The starting design is a 114-residue nanobody directed at a thioredoxin-like fold domain-containing protein from Gammaproteobacteria incertae sedis. All structures and outcomes here are computed predictions of the interface, not measurements.

Target sequence: MTPAQNLQADAANARAQGLPILLVFSAAHCPFCDLLDEEILKPMMISGDYTDKVILRNVDLDEYDTITDFEGRKSDPASLAQQYDINMTPTMLLLDPRGRELVKRIRGIGGAIEYFGADLDIEIDKARKKLRSREAAVSPLP

Starting nanobody: QVQLQESGGGLVQAGGSLRLSCAASGSSLSIIMAGWYRQAPGKQREFVAISRGESTKYAGSVKGRFTISRDNAKNTVYLQMNSLEPEDTAVYYCNVRIGNYFYWGQGTQVTVSA

Here is the predicted structure of the unmutated complex.
Amino acid sequence: MTPAQNLQADAANARAQGLPILLVFSAAHCPFCDLLDEEILKPMMISGDYTDKVILRNVDLDEYDTITDFEGRKSDPASLAQQYDINMTPTMLLLDPRGRELVKRIRGIGGAIEYFGADLDIEIDKARKKLRSREAAVSPLP
Amino acid sequence: QVQLQESGGGLVQAGGSLRLSCAASGSSLSIIMAGWYRQAPGKQREFVAISRGESTKYAGSVKGRFTISRDNAKNTVYLQMNSLEPEDTAVYYCNVRIGNYFYWGQGTQVTVSA
């Protein structure tokens, strides 16, 4: 997974392409995080089928490196998790370019892993539809 | 349910020392990772120190002055703060990982007078 470093820059890219940001909170030595990455997220990104559907970024809660937040301020993994009230891993958020949740967050991996990929695909599509509706209303130019 | 009890804060003169404690209760599982963060009035919360396994890391502003340590038998993490300066004044928060869950303490005030 691509680590989050500058969410403000990611937001600018997301806005330019009309894409949601899938922000994944994970940790080292987290078997469900490893399963999610190896079986779902890595295949999604390698397939090329999601390059025009979502921007994927990872926040590792065992790390402390600086992350620029959506407003351009200095932050870090634990502080971002506190901001979004993240208390377990894995947790996934589908965000608009202002860092607001588009759909209900996904905590853990429910059920069999093979069905989880289809569920995530559905949530990405819902987030994309909601994002297009919001951006059409907010960003008119003369 | 896991509960965190923070202690050891207070008022101290510049050059002094304090030791913060953060004790976890309510789980038979050990702390895997622990960290200290601080937030001064009007500022964002910032990283201070982290302990993972045998590895420790510090923010540059506290390196050499602060020491994080853990007592796994007591599920307690400590922050020894030496050579305190007025810029260290903040609310200090512990953050611990137990299993796949992360917990924050309520915060303890540290005030360093000139």

Numbering is sequential along each chain and follows no antibody scheme. The binder's CDR3 pairs backbone to backbone with target Asn87 and Thr89, and reaches Ala28, His29 and Asp62. CDR2 meets the target loop from Asp62 to Tyr64, while framework residues rest against target Tyr64, Arg73, Ala78 and Gln82. Each variant is built on the template, the best design so far.

## Variant 1: positions 101 and 102

The binder changes are tyrosine 101 to glycine and phenylalanine 102 to lysine, both in CDR3. Tyr101 lies against target Met88, and Phe102 against Ala27, Leu61 and Thr89. The result is predicted to be a far poorer binder than the template. No reliable pose emerges, plausibly because two rings are lost and a charge faces a largely nonpolar patch.

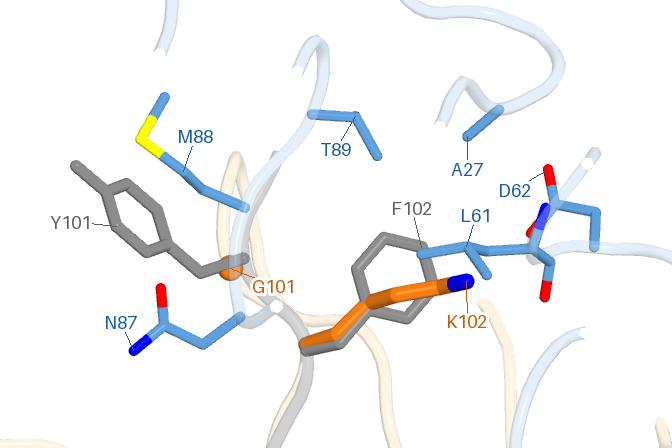
Glycine 101 and lysine 102 overlaid on the earlier pose near target Leu61 and Met88, with old side chains gray, new ones orange and target residues blue. Throughout, dashed lines are the polar contacts of just the one model drawn; the description keeps to bonds found in a majority of the models.

## Variant 2: positions 57 and 101

CDR2 lysine 57, which leans on target Tyr64, goes to aspartate, and tyrosine 101, on target Met88, to glutamate. Predicted affinity climbs, and this becomes the template. Asp57 adds a hydrogen bond to Tyr64, while Glu101 only grazes Asn87 and Met88. Binder Arg45 now hydrogen-bonds to target Gln82, and binder Asn100 meets Cys30. The new bonds may outweigh the lost packing, though neither change is isolated.

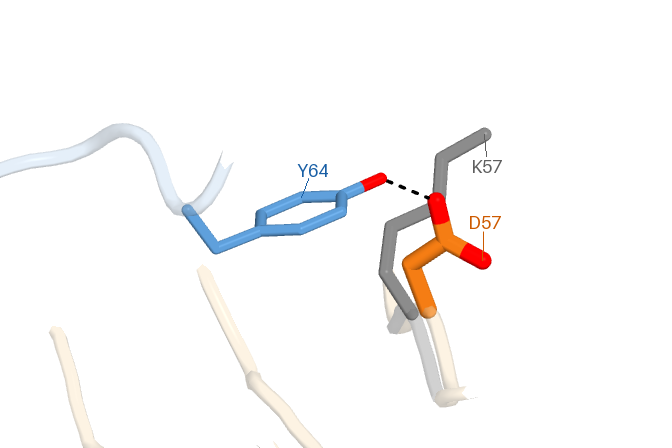
Lysine 57 to aspartate, beside target Tyr64.

## Variant 3: positions 57 and 97

Aspartate 57, bonded to target Tyr64, goes to asparagine, and CDR3 arginine 97 to tyrosine. Arg97 hydrogen-bonds to the backbone of target Ala28 and His29 and forms a salt bridge with Asp62. With both introduced, the modelled complex is far weaker. It has no dependable pose, and losing the arginine's polar network is the likelier cause.

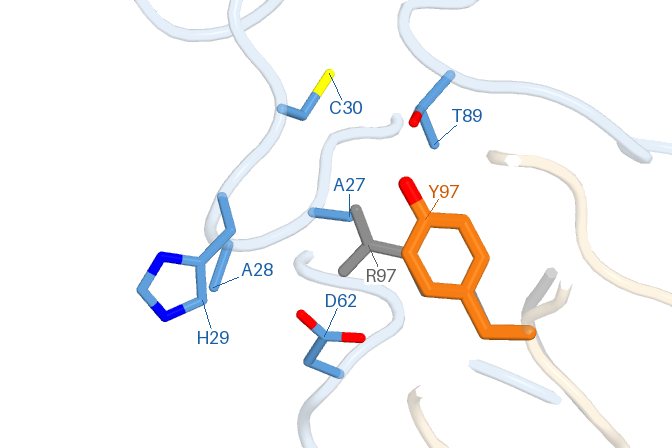
Arginine 97 to tyrosine, overlaid on the earlier pose near target Ala28, His29 and Asp62.

## Variant 4: position 57

Aspartate 57 to asparagine, beside target Tyr64, is now made alone. Given this change, the binder is expected to bind much better, and it becomes the template. Asn57 keeps both the hydrogen bond and the packing, and binder Arg45 loses its bond to Gln82, so contacts do not explain the gain. A neutral amide may be more comfortable near the target's acidic Asp62 and Glu63. The result also points to Tyr97 as the problem in variant 3.

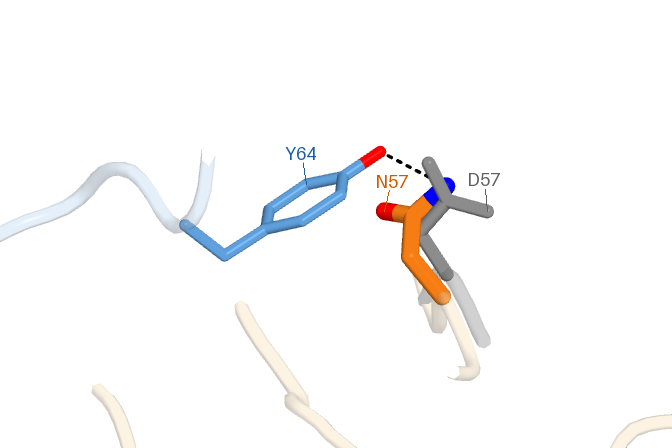
Aspartate 57 to asparagine, beside target Tyr64.

## Variant 5: positions 100 and 102

In CDR3, asparagine 100 goes to leucine and phenylalanine 102 to valine. Asn100 touches target Cys30, while Phe102 covers Ala27, Leu61 and Thr89. This is predicted to be a much poorer binder than the template. Both backbone hydrogen bonds survive and Leu100 gains target Phe32, but Val102 rests on Leu61 and Asn87, giving up Ala27 and Thr89. Valine may be too small, although the leucine could also contribute.

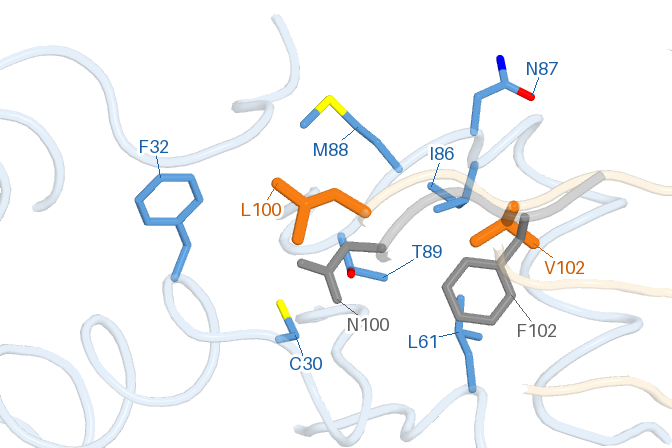
Asparagine 100 to leucine and phenylalanine 102 to valine, near target Cys30, Phe32, Leu61 and Asn87.

## Variant 6: positions 101 and 102

Glutamate 101, which skims target Asn87 and Met88, goes to methionine, and phenylalanine 102, on the target's Leu61 patch, to asparagine. Computed affinity drops sharply, and the binder cannot be placed with confidence. A small polar amide is probably a poor substitute for the ring, but the two effects cannot be separated.

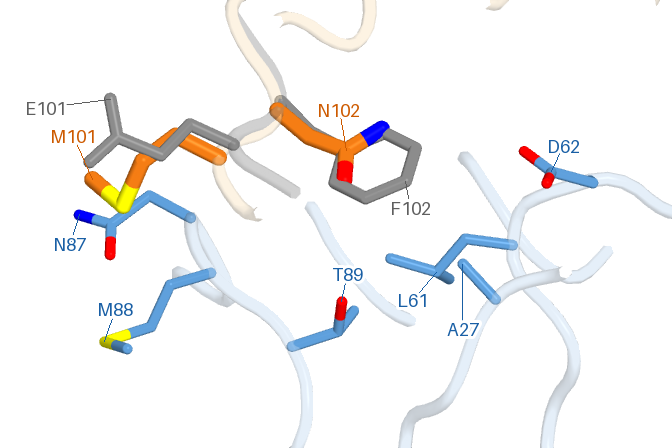
Glutamate 101 to methionine and phenylalanine 102 to asparagine, near target Leu61, Met88 and Thr89.

## Variant 7: position 97

Arginine 97 to threonine replaces the side chain linking target Ala28, His29 and Asp62. The predicted complex is much weaker. Thr97 merely touches His29, without the salt bridge or hydrogen bonds, and binder Asn100 and Phe102 lose target Cys30 and Ala27 respectively. Arginine's reach and charge appear to hold CDR3 in place.

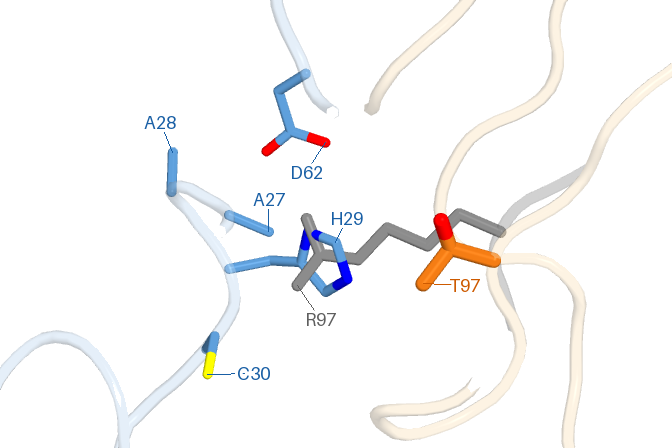
Arginine 97 to threonine, near target Ala28, His29 and Asp62.

## Variant 8: position 102

Phenylalanine 102 to tyrosine adds a hydroxyl to the ring lying on target Ala27, Leu61 and Thr89. The binder is expected to bind about as well as before, and the template keeps phenylalanine. Tyr102 retains Leu61 and Thr89, trades Ala27 for Asn87 and hydrogen-bonds to Asp62. The ring seems to be what matters, with the new bond perhaps only repaying the cost of taking the hydroxyl out of water.

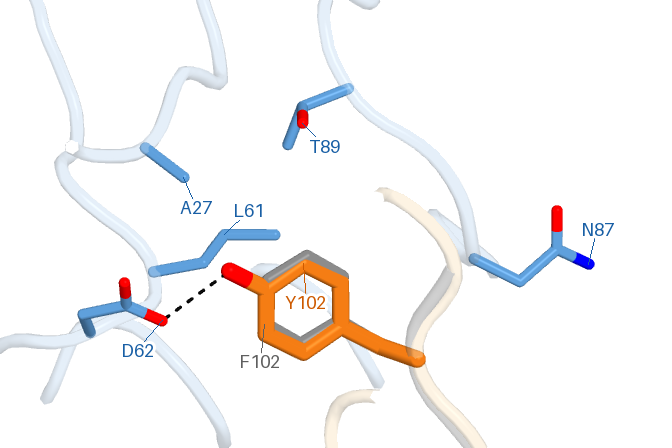
Phenylalanine 102 to tyrosine, near target Leu61, Asp62 and Thr89.

## Variant 9: position 57

Asparagine 57 to methionine removes the amide bonded to target Tyr64. This is predicted to make a far poorer binder than the template. There is no trustworthy pose to inspect, but methionine is longer and ill suited to replacing that hydrogen bond.

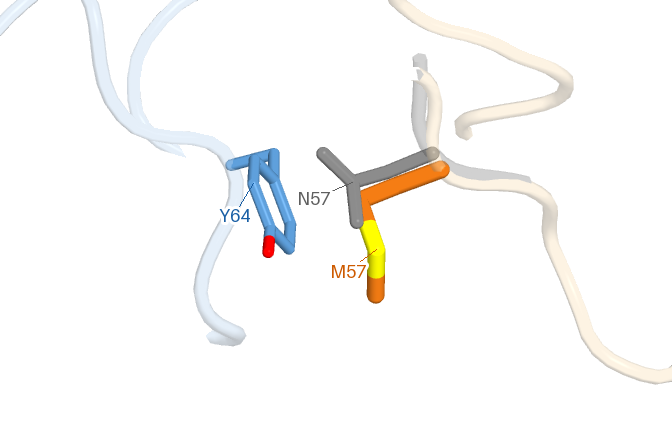
Asparagine 57 to methionine, beside target Tyr64.

## Variant 10: positions 100 and 102

Asparagine 100, against target Cys30, goes to tyrosine, and phenylalanine 102, against Ala27, Leu61 and Thr89, to serine. Expected affinity falls steeply, and the pose is uncertain. Serine probably leaves the nonpolar patch uncovered, and the bulky tyrosine may carry its own cost.

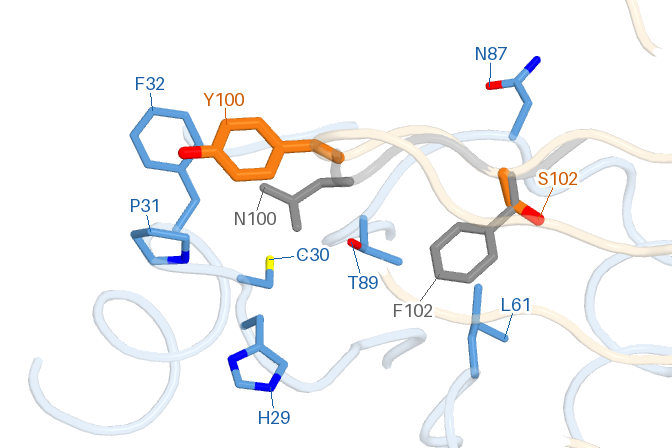
Asparagine 100 to tyrosine and phenylalanine 102 to serine, near target Cys30, Phe32, Leu61 and Thr89.

## Variant 11: position 57

Asparagine 57, the hydrogen-bond partner of target Tyr64, goes to glutamate. The modelled complex is far weaker. Glu57 still lies against Tyr64 but loses the bond. Extra length and a negative charge near an acidic loop are both plausible reasons.

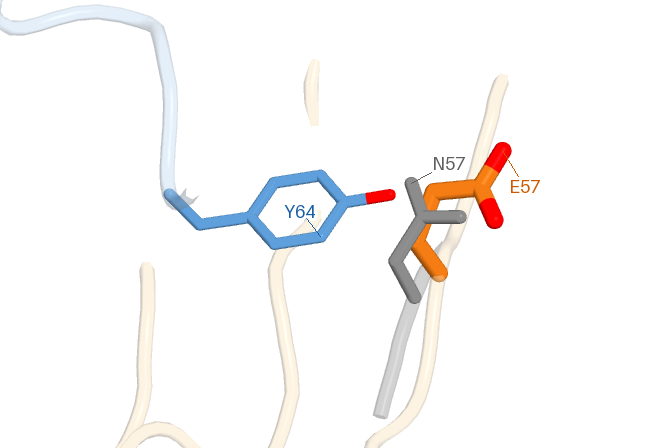
Asparagine 57 to glutamate, beside target Tyr64.

## Variant 12: positions 57 and 102

Asparagine 57, on target Tyr64, goes to alanine, and phenylalanine 102, on the target's Leu61 patch, to histidine. With these changes, the binder is expected to bind far worse. No convincing pose results. Alanine cannot make the side-chain hydrogen bond and histidine is a smaller, more polar ring, so either could be responsible.

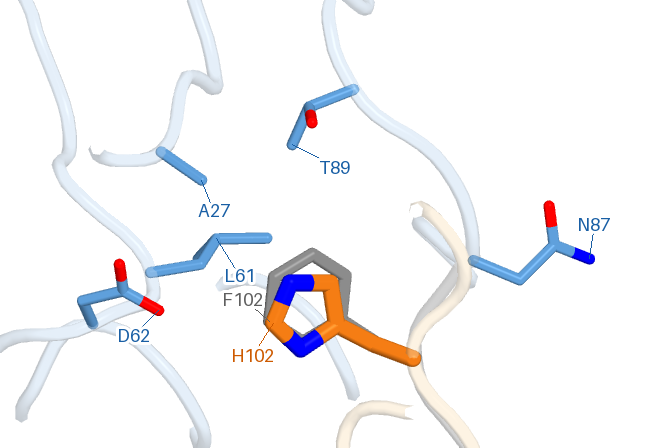
Phenylalanine 102 to histidine, overlaid on the earlier pose near target Ala27, Leu61 and Thr89.

## Variant 13: positions 33 and 101

CDR1 methionine 33 goes to arginine, and glutamate 101 to phenylalanine. Met33 only brushes target Leu61 and Asp62, as Glu101 does Asn87 and Met88. This is predicted to be a better binder than the template, and both changes carry forward. Arg33 hydrogen-bonds to the Leu61 backbone, and Phe101 puts a ring back on Met88. Either may help, as may the more positive charge facing an acidic site.

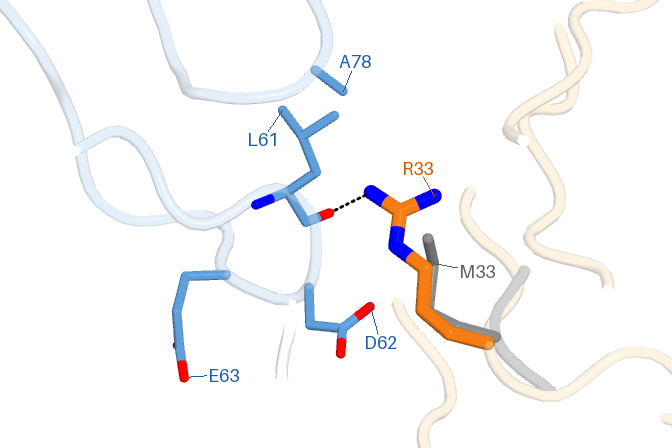
Methionine 33 to arginine, near target Leu61, Asp62 and Glu63.

## Variant 14: positions 29 and 97

CDR1 leucine 29, which has no consistent target contact, goes to phenylalanine, and arginine 97, bonded to target Ala28, His29 and Asp62, to isoleucine. Predicted affinity falls a long way. Phe29 finds no steady partner either, and Ile97 touches only target Leu61. As with threonine, the missing polar network is the probable cause.

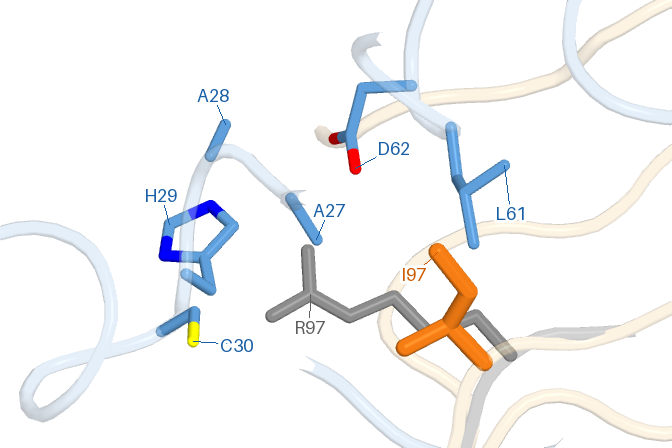
Arginine 97 to isoleucine, near target His29, Leu61 and Asp62.

## Variant 15: position 50

Isoleucine 50 to phenylalanine enlarges a CDR2 side chain resting on target Tyr64. The computed complex is weaker. Phe50 touches both Asp62 and Tyr64, and binder Arg33 gains a salt bridge to Asp62, but binder Arg52 loses Tyr64. The ring may crowd its neighbours, though the contacts give no clear explanation.

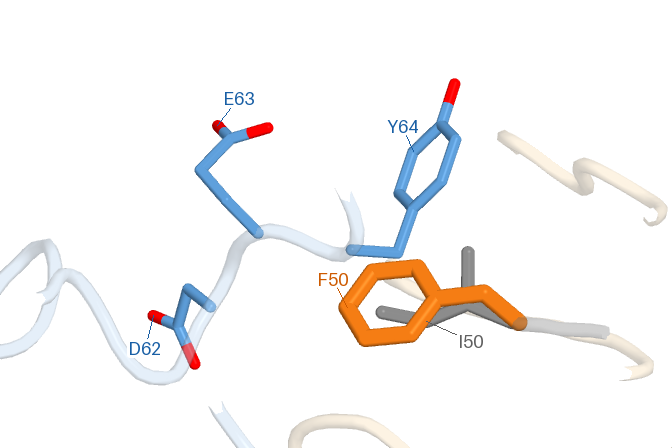
Isoleucine 50 to phenylalanine, near target Asp62, Glu63 and Tyr64.

## Variant 16: position 57

Asparagine 57 to valine swaps the amide bonded to target Tyr64 for a compact nonpolar group. The binder is predicted to bind worse. Val57 touches Tyr64 without bonding to it, and binder Tyr37 and Arg52 lose target Asp76 and Tyr64 respectively. Its short length may explain why valine costs less than methionine or glutamate.

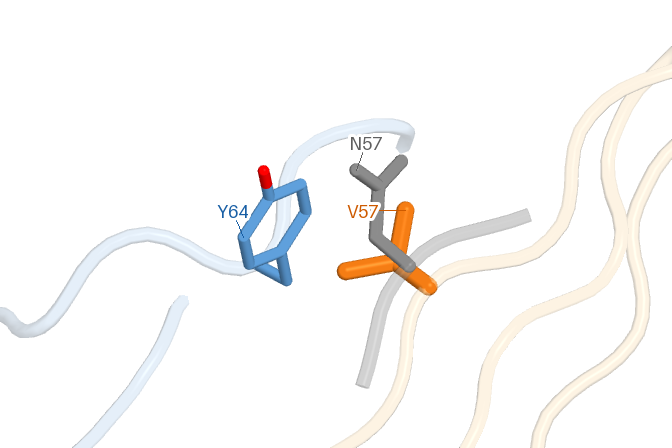
Asparagine 57 to valine, beside target Tyr64.

## The resulting design

The best design is variant 13, which has a confident modelled interface and is predicted to bind far better than the start. Its net changes are methionine 33 to arginine, lysine 57 to asparagine and tyrosine 101 to phenylalanine.

Final nanobody: QVQLQESGGGLVQAGGSLRLSCAASGSSLSIIRAGWYRQAPGKQREFVAISRGESTNYAGSVKGRFTISRDNAKNTVYLQMNSLEPEDTAVYYCNVRIGNFFYWGQGTQVTVSA

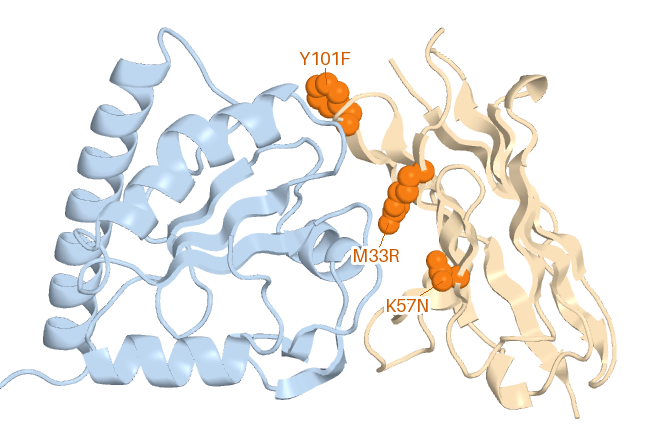
The final complex, with the target pale blue, the binder pale orange and side chains that differ from the start as orange spheres.

The predictions favor three anchors on the binder: arginine at 97 for target Ala28, His29 and Asp62; phenylalanine or tyrosine at 102 over Leu61 and Thr89; and a short, neutral hydrogen-bonding residue, asparagine, at 57 beside Tyr64. They also favor Arg33 and Phe101, tested only together, and isoleucine over phenylalanine at 50. The CDR3 backbone pairing and framework contacts persist from start to finish. The predictions disfavor replacing Arg97, putting long, charged or nonpolar side chains at 57, and dropping the six-membered ring at 102, although that last evidence comes entirely from paired changes.